# Designing a minibinder against a 3-keto-disaccharide hydrolase domain

The target is a 3-keto-disaccharide hydrolase domain-containing protein from unclassified Planctomycetota.

Target sequence: MPKDFSNQLTGKGSLGEWEVIKDDTAPSIPNVIAQTSQEYFGYHFSMAVNEKEIYDDFELAVKFKGVKGREDQGGGPVWRYQDADNYYIARANPLENNFRVYKVVNGNRLQMDSARLNVNGNEWHTIKIIARKVQIQCFYDGQPCLDVSDGTFQKGKIGLWTKADAVTYFDDLEVRPIE

Starting binder sequence: QYIKFGLDKKEFGLDSDLYDQLEYLAYLFDKLSEKDPTPEEIEKFSNALENFKELAAEKGYEQFKEYLKKYKDDEDLKEFLEYLDDNGVLEIFQ

Predicted complex (target, then binder):
Amino acid sequence: MPKDFSNQLTGKGSLGEWEVIKDDTAPSIPNVIAQTSQEYFGYHFSMAVNEKEIYDDFELAVKFKGVKGREDQGGGPVWRYQDADNYYIARANPLENNFRVYKVVNGNRLQMDSARLNVNGNEWHTIKIIARKVQIQCFYDGQPCLDVSDGTFQKGKIGLWTKADAVTYFDDLEVRPIE
Amino acid sequence: QYIKFGLDKKEFGLDSDLYDQLEYLAYLFDKLSEKDPTPEEIEKFSNALENFKELAAEKGYEQFKEYLKKYKDDEDLKEFLEYLDDNGVLEIFQ
């Protein structure tokens, strides 16, 4: 586990395997945060959650590389995390070529919006979230993709998210509070 | 685990959100069957079922029904699939 992160799971199965490893392709060489477990049980969302701070409104950015996975690939940031059953996520998926924003409410994942776009596996990409009150704006590689309104969660922790057997590397997780 | 669907979901062109929601329902159903459910567990299942119905209507109900008909005689899934059918979710046994 990276320092100050806890290992969390939504759904069924074992906790994921979150490690700091070296990757010569990293945006900020040499270290990345990696989820390396390939255990999958359908409804299985692995998270690394930063326990240090709570944020309400912010710009949140992370870079990711979808390394492998047969059932799923990719991942993205978690924000306004309450517990393993209540949070927001956005994720990009190289197997499906889409970018989706969801909320998880009492363990139940609800799609709020979806965009079709090319997501290249084994390459570094950037997801950015701007959250201002109920407004949630999602960006992929600098391009605006999704813009939704939701008031379910107002503040909480930030983190990283993968599904099923997705092996995903993350780097440059940054949060900047707004006002 | 007692409820597990096959790996051929891609052959039927199933949307992953709809498949994942079915796996979630199956997971919750197993928990309800093992002991006396709490009000919270019942509410959790009810909310999951409503989300599943909305996803099925949006994502492609007919392809999803064909996928589940493959498992209608599966001894491990029969109770769960009958429960879904009895609640008007799926028309598998008609």

Every structure and outcome here reflects how a prediction model saw the interface, and none was measured in a lab.

## Helix 3 and the charged patch around the target's Arg100

The first step, Ile42Leu in the binder's helix 3, scored level with the starting design, which stayed in place. Neither side chain made steady contact with the target.

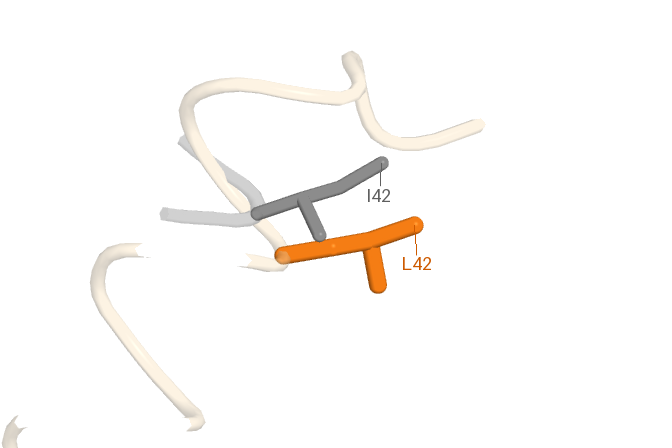
Ile42Leu, with the old side chain in gray and the new in orange; target residues are blue in these close-ups, though none is near enough to appear here. These views use one predicted model apiece and draw its polar contacts as dashes; some don't hold up in repeat predictions, and the text doesn't count them.

Next came Lys10Glu/Asp17Gly, in helices 1 and 2, which also tied and was not kept. The binder's Lys10 had hydrogen-bonded to the backbone of the target's Arg70, and its Asp17 had formed salt bridges with the target's Arg100 and Arg109. Neither replacement held a steady contact. The pose shifted, however, and new contacts, including a salt bridge from binder Lys9 to target Glu96, may have compensated.

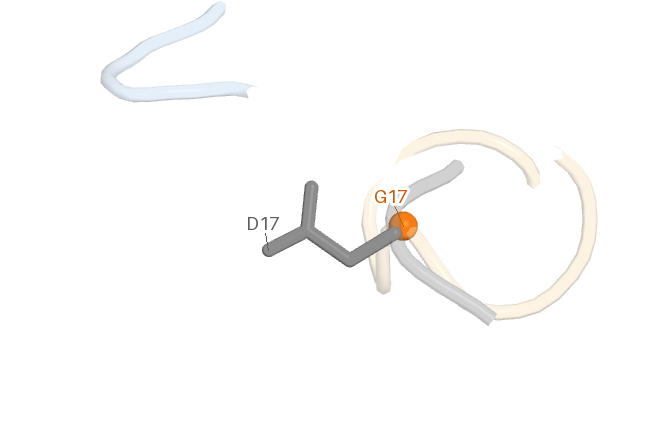
Asp17Gly, with the old binder laid onto the new pose and no target residue close enough to draw.

Lys59Tyr, in helix 3, scored far above the start and became the best design so far. The lysine had hydrogen-bonded to the target's Gln111, but it also put a positive charge beside the target's Arg100. Tyrosine hydrogen-bonded to both and packed against Gln111. The gain probably came from trading repulsion for a neutral ring with a polar tip.

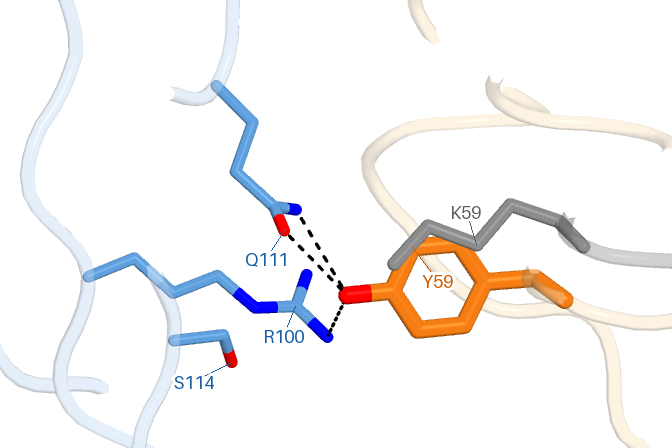
Lys59Tyr with the target's Arg100, Gln111 and Ser114.

## Helix 2 and its surroundings

With Asp20Glu/Asn51Tyr, the design fell far below the best so far. On helix 2, Asp20 had paired with the target's Arg109 and Lys163. In a shifted pose, the longer glutamate paired with the target's Arg91, Arg100 and Arg109 instead, close to the like-charged Glu96. On helix 3, Tyr51 still lay against the target's Leu110 but lacked the asparagine's hydrogen bond to the Arg109 backbone. Either substitution could have been responsible.

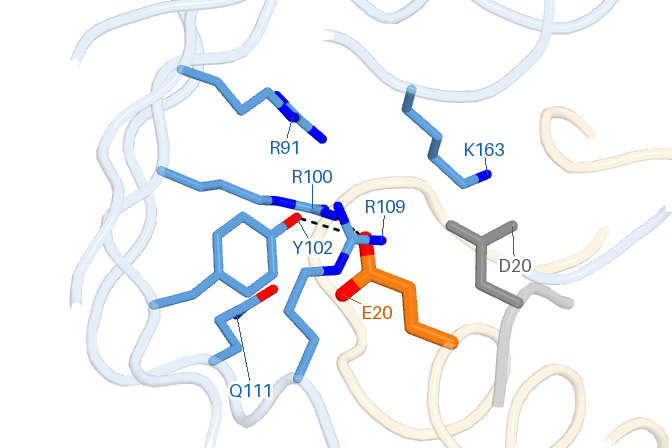
Asp20Glu with the target's Arg91, Arg100, Tyr102, Arg109, Gln111 and Lys163.

Tyr24Phe, in helix 2, scored below the best design so far. Both rings packed against the target's Tyr43, Gly107 and Asn108, so those contacts did not explain the drop. The tyrosine hydroxyl may have suited this partly polar site: Tyr24 had hydrogen-bonded to the backbone of the target's Asn106 in the starting design, although that bond was absent from the best so far.

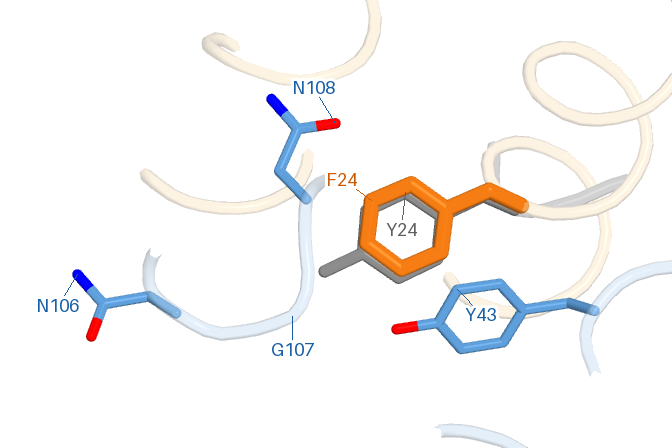
Tyr24Phe with the target's Tyr43, Asn106, Gly107 and Asn108.

Pro39Asp made no real difference and was set aside. This helix 3 position had no stable contact with the target before or after.

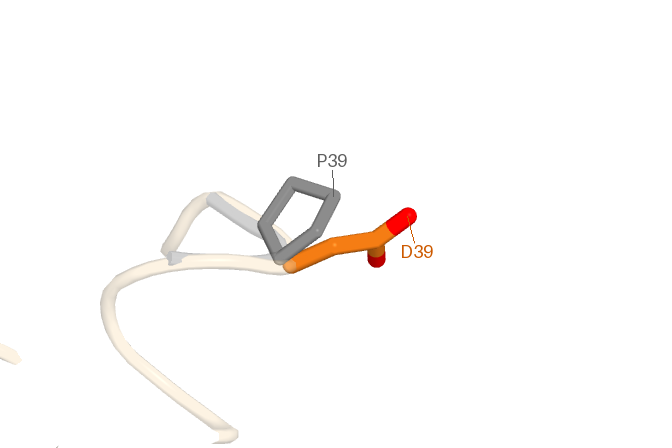
Pro39Asp, with no target residue near enough to show.

The pair Tyr24Thr/Asn47Ser landed far below the best design so far. Threonine still met the target's Tyr43 but no longer covered Gly107 and Asn108. In helix 3, the binder's Asn47 had made a backbone hydrogen bond to that same Asn108, which serine only grazed. Both substitutions loosened the hold on one stretch of the target, a plausible cause, though their effects could not be separated.

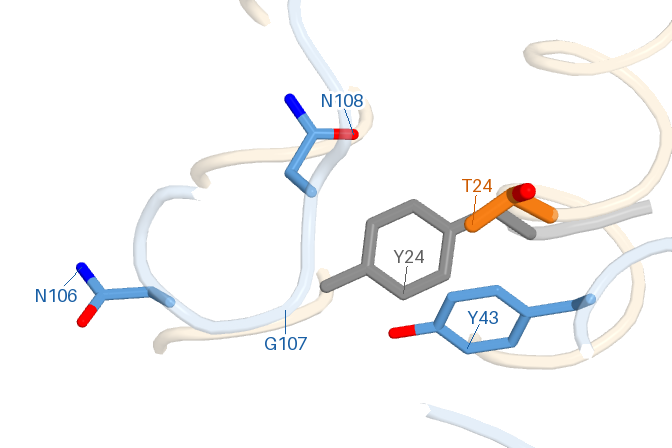
Tyr24Thr with the target's Tyr43, Asn106, Gly107 and Asn108.

Asp20Ser scored on a par with the best design so far and was not adopted. Serine gave up the salt bridges to the target's Arg109 and Lys163, but it hydrogen-bonded to Lys163 and removed a negative charge from beside the target's Glu71. Those effects may have roughly cancelled.

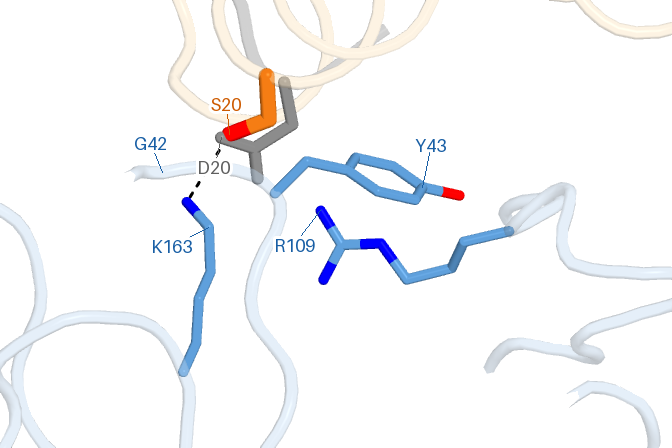
Asp20Ser with the target's Gly42, Tyr43, Arg109 and Lys163.

Asp15Asn, in the loop before helix 2, scored far below the best design so far. Aspartate had formed a salt bridge with the target's Arg100, whereas the similarly sized but neutral asparagine hardly reached it. Hydrogen bonds from the binder's Lys9, Lys10 and Ser16 disappeared too. The charge seemed to anchor this region, and to be worth its closeness to the target's acidic Glu96.

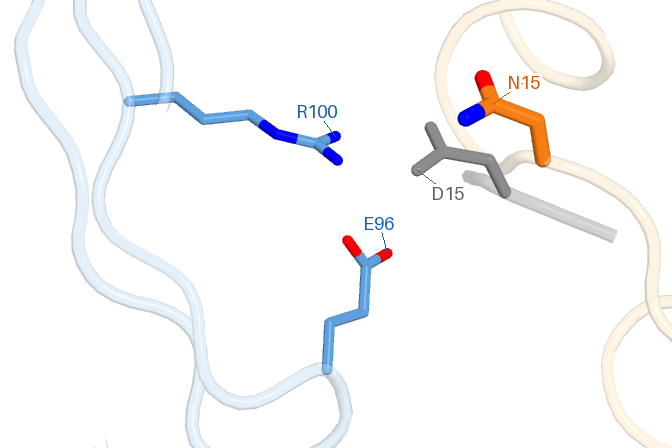
Asp15Asn with the target's Glu96 and Arg100.

## The binder's N-terminal region and the target's loops

Lys9Tyr/Glu54Lys scored above the best design so far and replaced it, with Tyr59 retained. In helix 1, Lys9 had made a salt bridge and a hydrogen bond to the target's Glu71, which tyrosine only brushed. In helix 3, Glu54 had had no steady partner, and lysine just reached the target's Gln111. Elsewhere, the binder's Ile3 and Leu7 settled against the target's Phe41, with Leu7 also meeting Glu71. That new packing may explain the gain, but neither substitution could be credited alone.

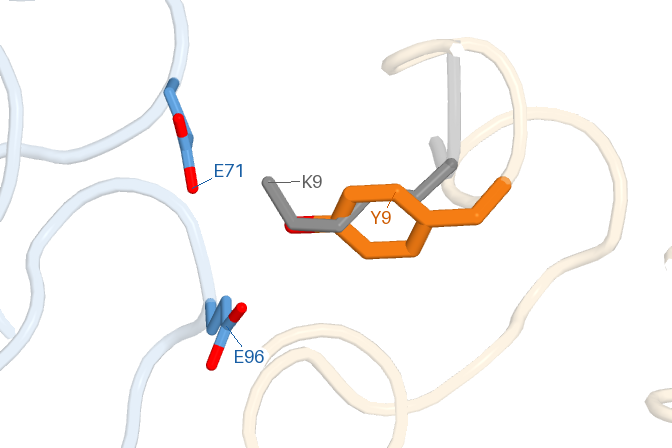
Lys9Tyr with the target's Glu71 and Glu96.

Tyr24Phe was then tried on this new background, and it came out far below the best design so far. Again the ring kept its packing against the target's Tyr43, Gly107 and Asn108. Farther off, binder Ile3 left target Phe41, and binder Asp17 lost its salt bridge to target Arg91. The repeated drop suggested that the hydroxyl mattered, although the local contacts did not reveal how.

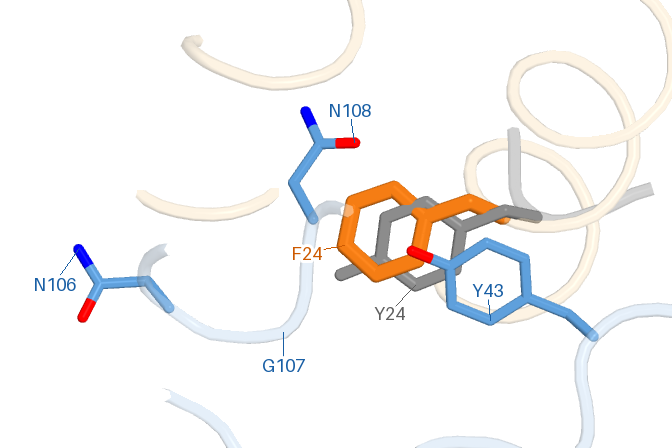
Tyr24Phe on the updated binder, with the target's Tyr43, Asn106, Gly107 and Asn108.

Tyr27His, farther along helix 2, scored about even and was not retained. Histidine rested against the target's Lys12 as tyrosine had, so one ring apparently served as well as the other.

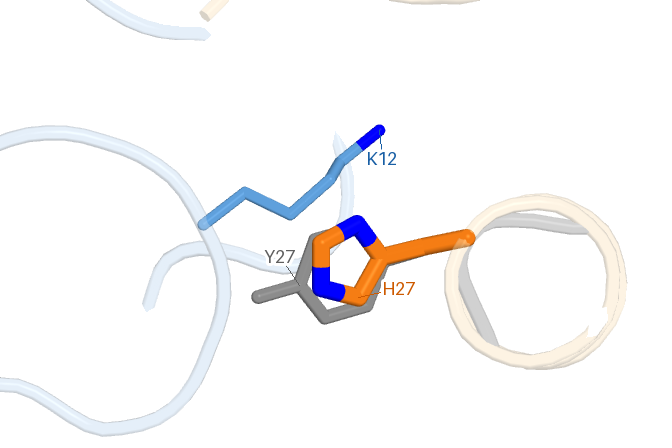
Tyr27His with the target's Lys12.

Tyr27Glu rose above the best design so far and was carried forward. Where the ring had simply packed against the target's Lys12, glutamate formed a salt bridge, and the binder's Glu23 lost its own bridge to that lysine. The binder's Tyr2 also gained packing against the target's Phe41 and a backbone hydrogen bond with Gly42, while binder Ile3 met target Tyr40. A better-placed negative charge was a likely reason for the improvement, perhaps helped by those N-terminal contacts.

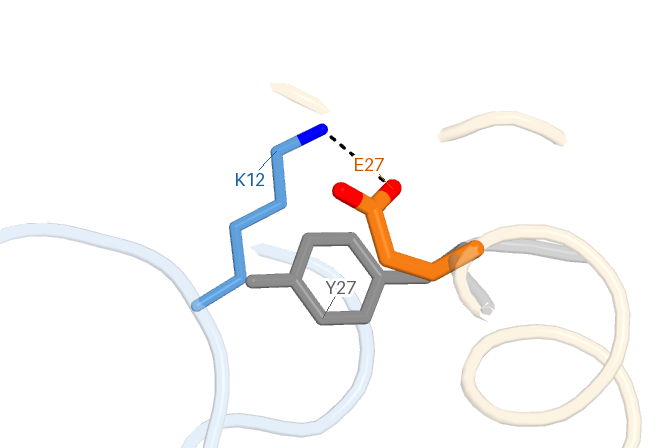
Tyr27Glu with the target's Lys12.

The following step, Tyr19Ser/Glu27Leu, scored below the best design so far. Both positions lay in helix 2. Tyr19 had only skimmed the target's Tyr40 and Glu71, and serine made no lasting contact. Leucine could not form a salt bridge with the target's Lys12 and scarcely touched it. The decline fitted a preference for acid at binder position 27, though the serine might have contributed.

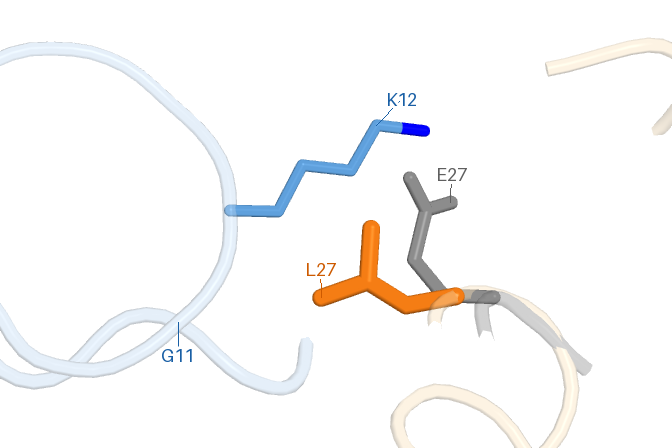
Glu27Leu with the target's Gly11 and Lys12.

Leu14Val, in the loop between helices 1 and 2, produced a tie and was dropped. Both side chains made only glancing contact with the target's Glu96. The binder's Tyr2 and Ile3 lost contacts with the target's Tyr40 to Gly42 loop, while binder Leu7 gained one, suggesting some freedom in how that loop was covered.

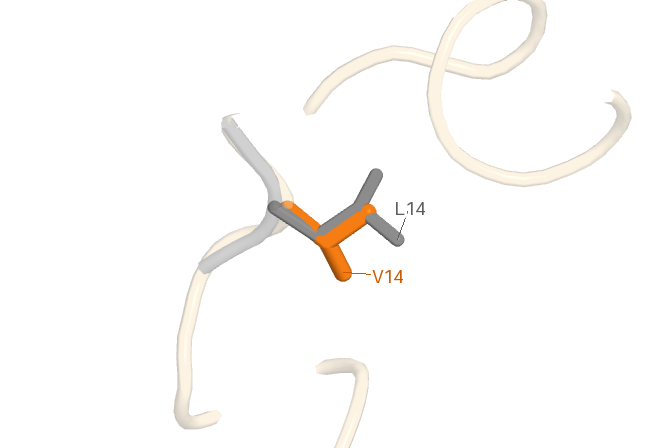
Leu14Val, with no target residue close enough to draw.

Tyr2Glu/Asn51Gln likewise scored level, so the best design so far stood. Near the N-terminus, Tyr2 had packed against the target's Lys12 and Phe41 and made backbone hydrogen bonds with Tyr40 and Gly42. Glutamate made only a backbone hydrogen bond to Lys12. In helix 3, Gln51 stayed against the target's Leu110 but lost the bond to the Arg109 backbone. The losses may have been offset as binder Lys4 stopped crowding the like-charged Lys12 and binder Lys54 bonded to the target's Gln111 backbone.

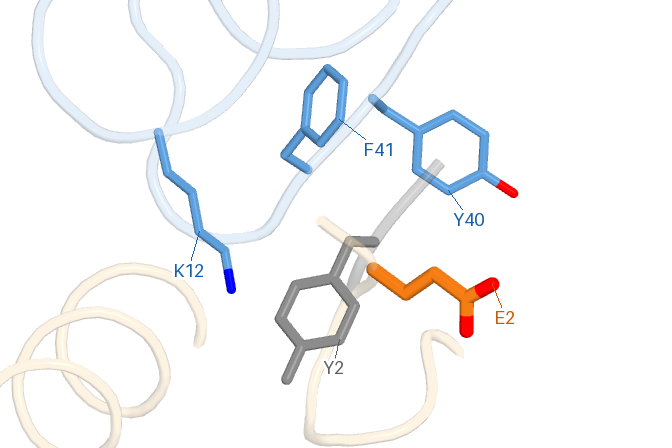
Tyr2Glu with the target's Lys12, Tyr40 and Phe41.

## The basic patch and the target's Asn108

Asp17Lys/Tyr24Val scored far below the best design so far, and the model could not place the binder with confidence. The binder's Asp17 had paired with the target's Arg91, Arg100 and Arg109, so lysine would be expected to meet repulsion there. Valine removed the ring that had covered the target's Tyr43, Gly107 and Asn108. Both substitutions were plausible causes, and without a reliable pose their new contacts were unknown.

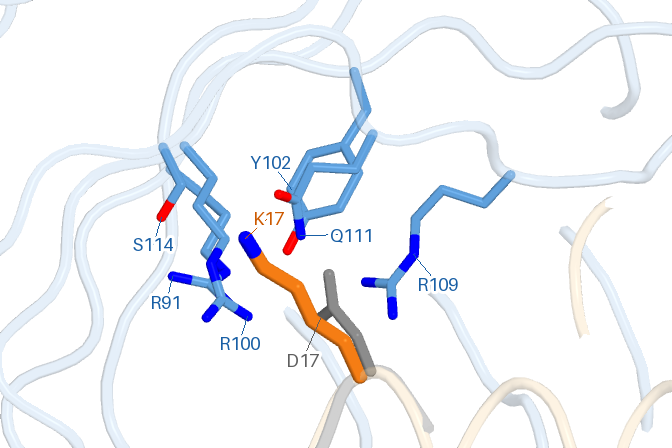
Asp17Lys, with the variant laid onto the earlier design's pose beside the target's Arg91, Arg100, Tyr102, Arg109, Gln111 and Ser114.

## What this target wants from a binder

The best design overall carried Lys9Tyr/Tyr27Glu/Glu54Lys/Lys59Tyr. It scored far above the start, and its predicted interface was confident.

Final binder sequence: QYIKFGLDYKEFGLDSDLYDQLEYLAELFDKLSEKDPTPEEIEKFSNALENFKKLAAEYGYEQFKEYLKKYKDDEDLKEFLEYLDDNGVLEIFQ

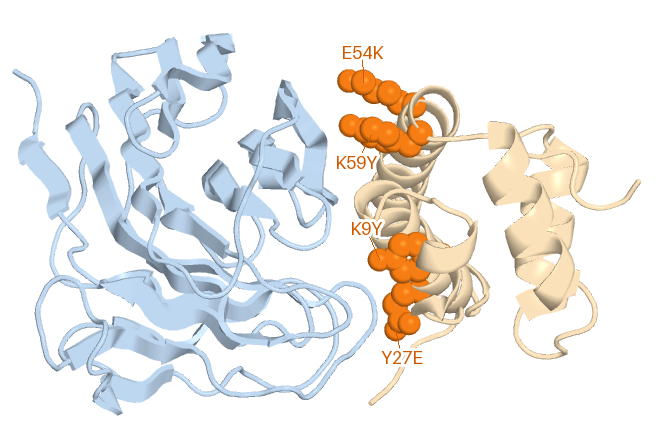
The whole final complex, with the target in pale blue, the binder in pale orange and the side chains that differ from the start as orange spheres.

The predictions favored acidic or neutral polar partners for the target's arginine-rich patch. The binder's Asp15 needed its charge opposite the target's Arg100, and tyrosine suited binder position 59 far better than lysine did. The binder's Asp17 sat among the target's arginines, although glycine was tolerated there alongside Lys10Glu in a shifted pose. Binder position 20 accepted either aspartate or serine.

Around the target's loops, the predictions favored tyrosine at binder position 24, against the target's Tyr43, Gly107 and Asn108, and glutamate at binder position 27, opposite the target's Lys12. Tyr9 and Lys54 helped as a pair, accompanied by packing of the binder's N-terminal region on the target's Phe41, though the exact contacts there could vary.

The substitutions to avoid, by these predictions, were those that neutralized the binder's Asp15, put positive charge beside the target's Arg100, or replaced the binder's Tyr24, even with phenylalanine. Smaller residues at binder position 24 and larger ones at 20 and 51 were suspect too, but they fared poorly only in paired substitutions, so that evidence was less direct.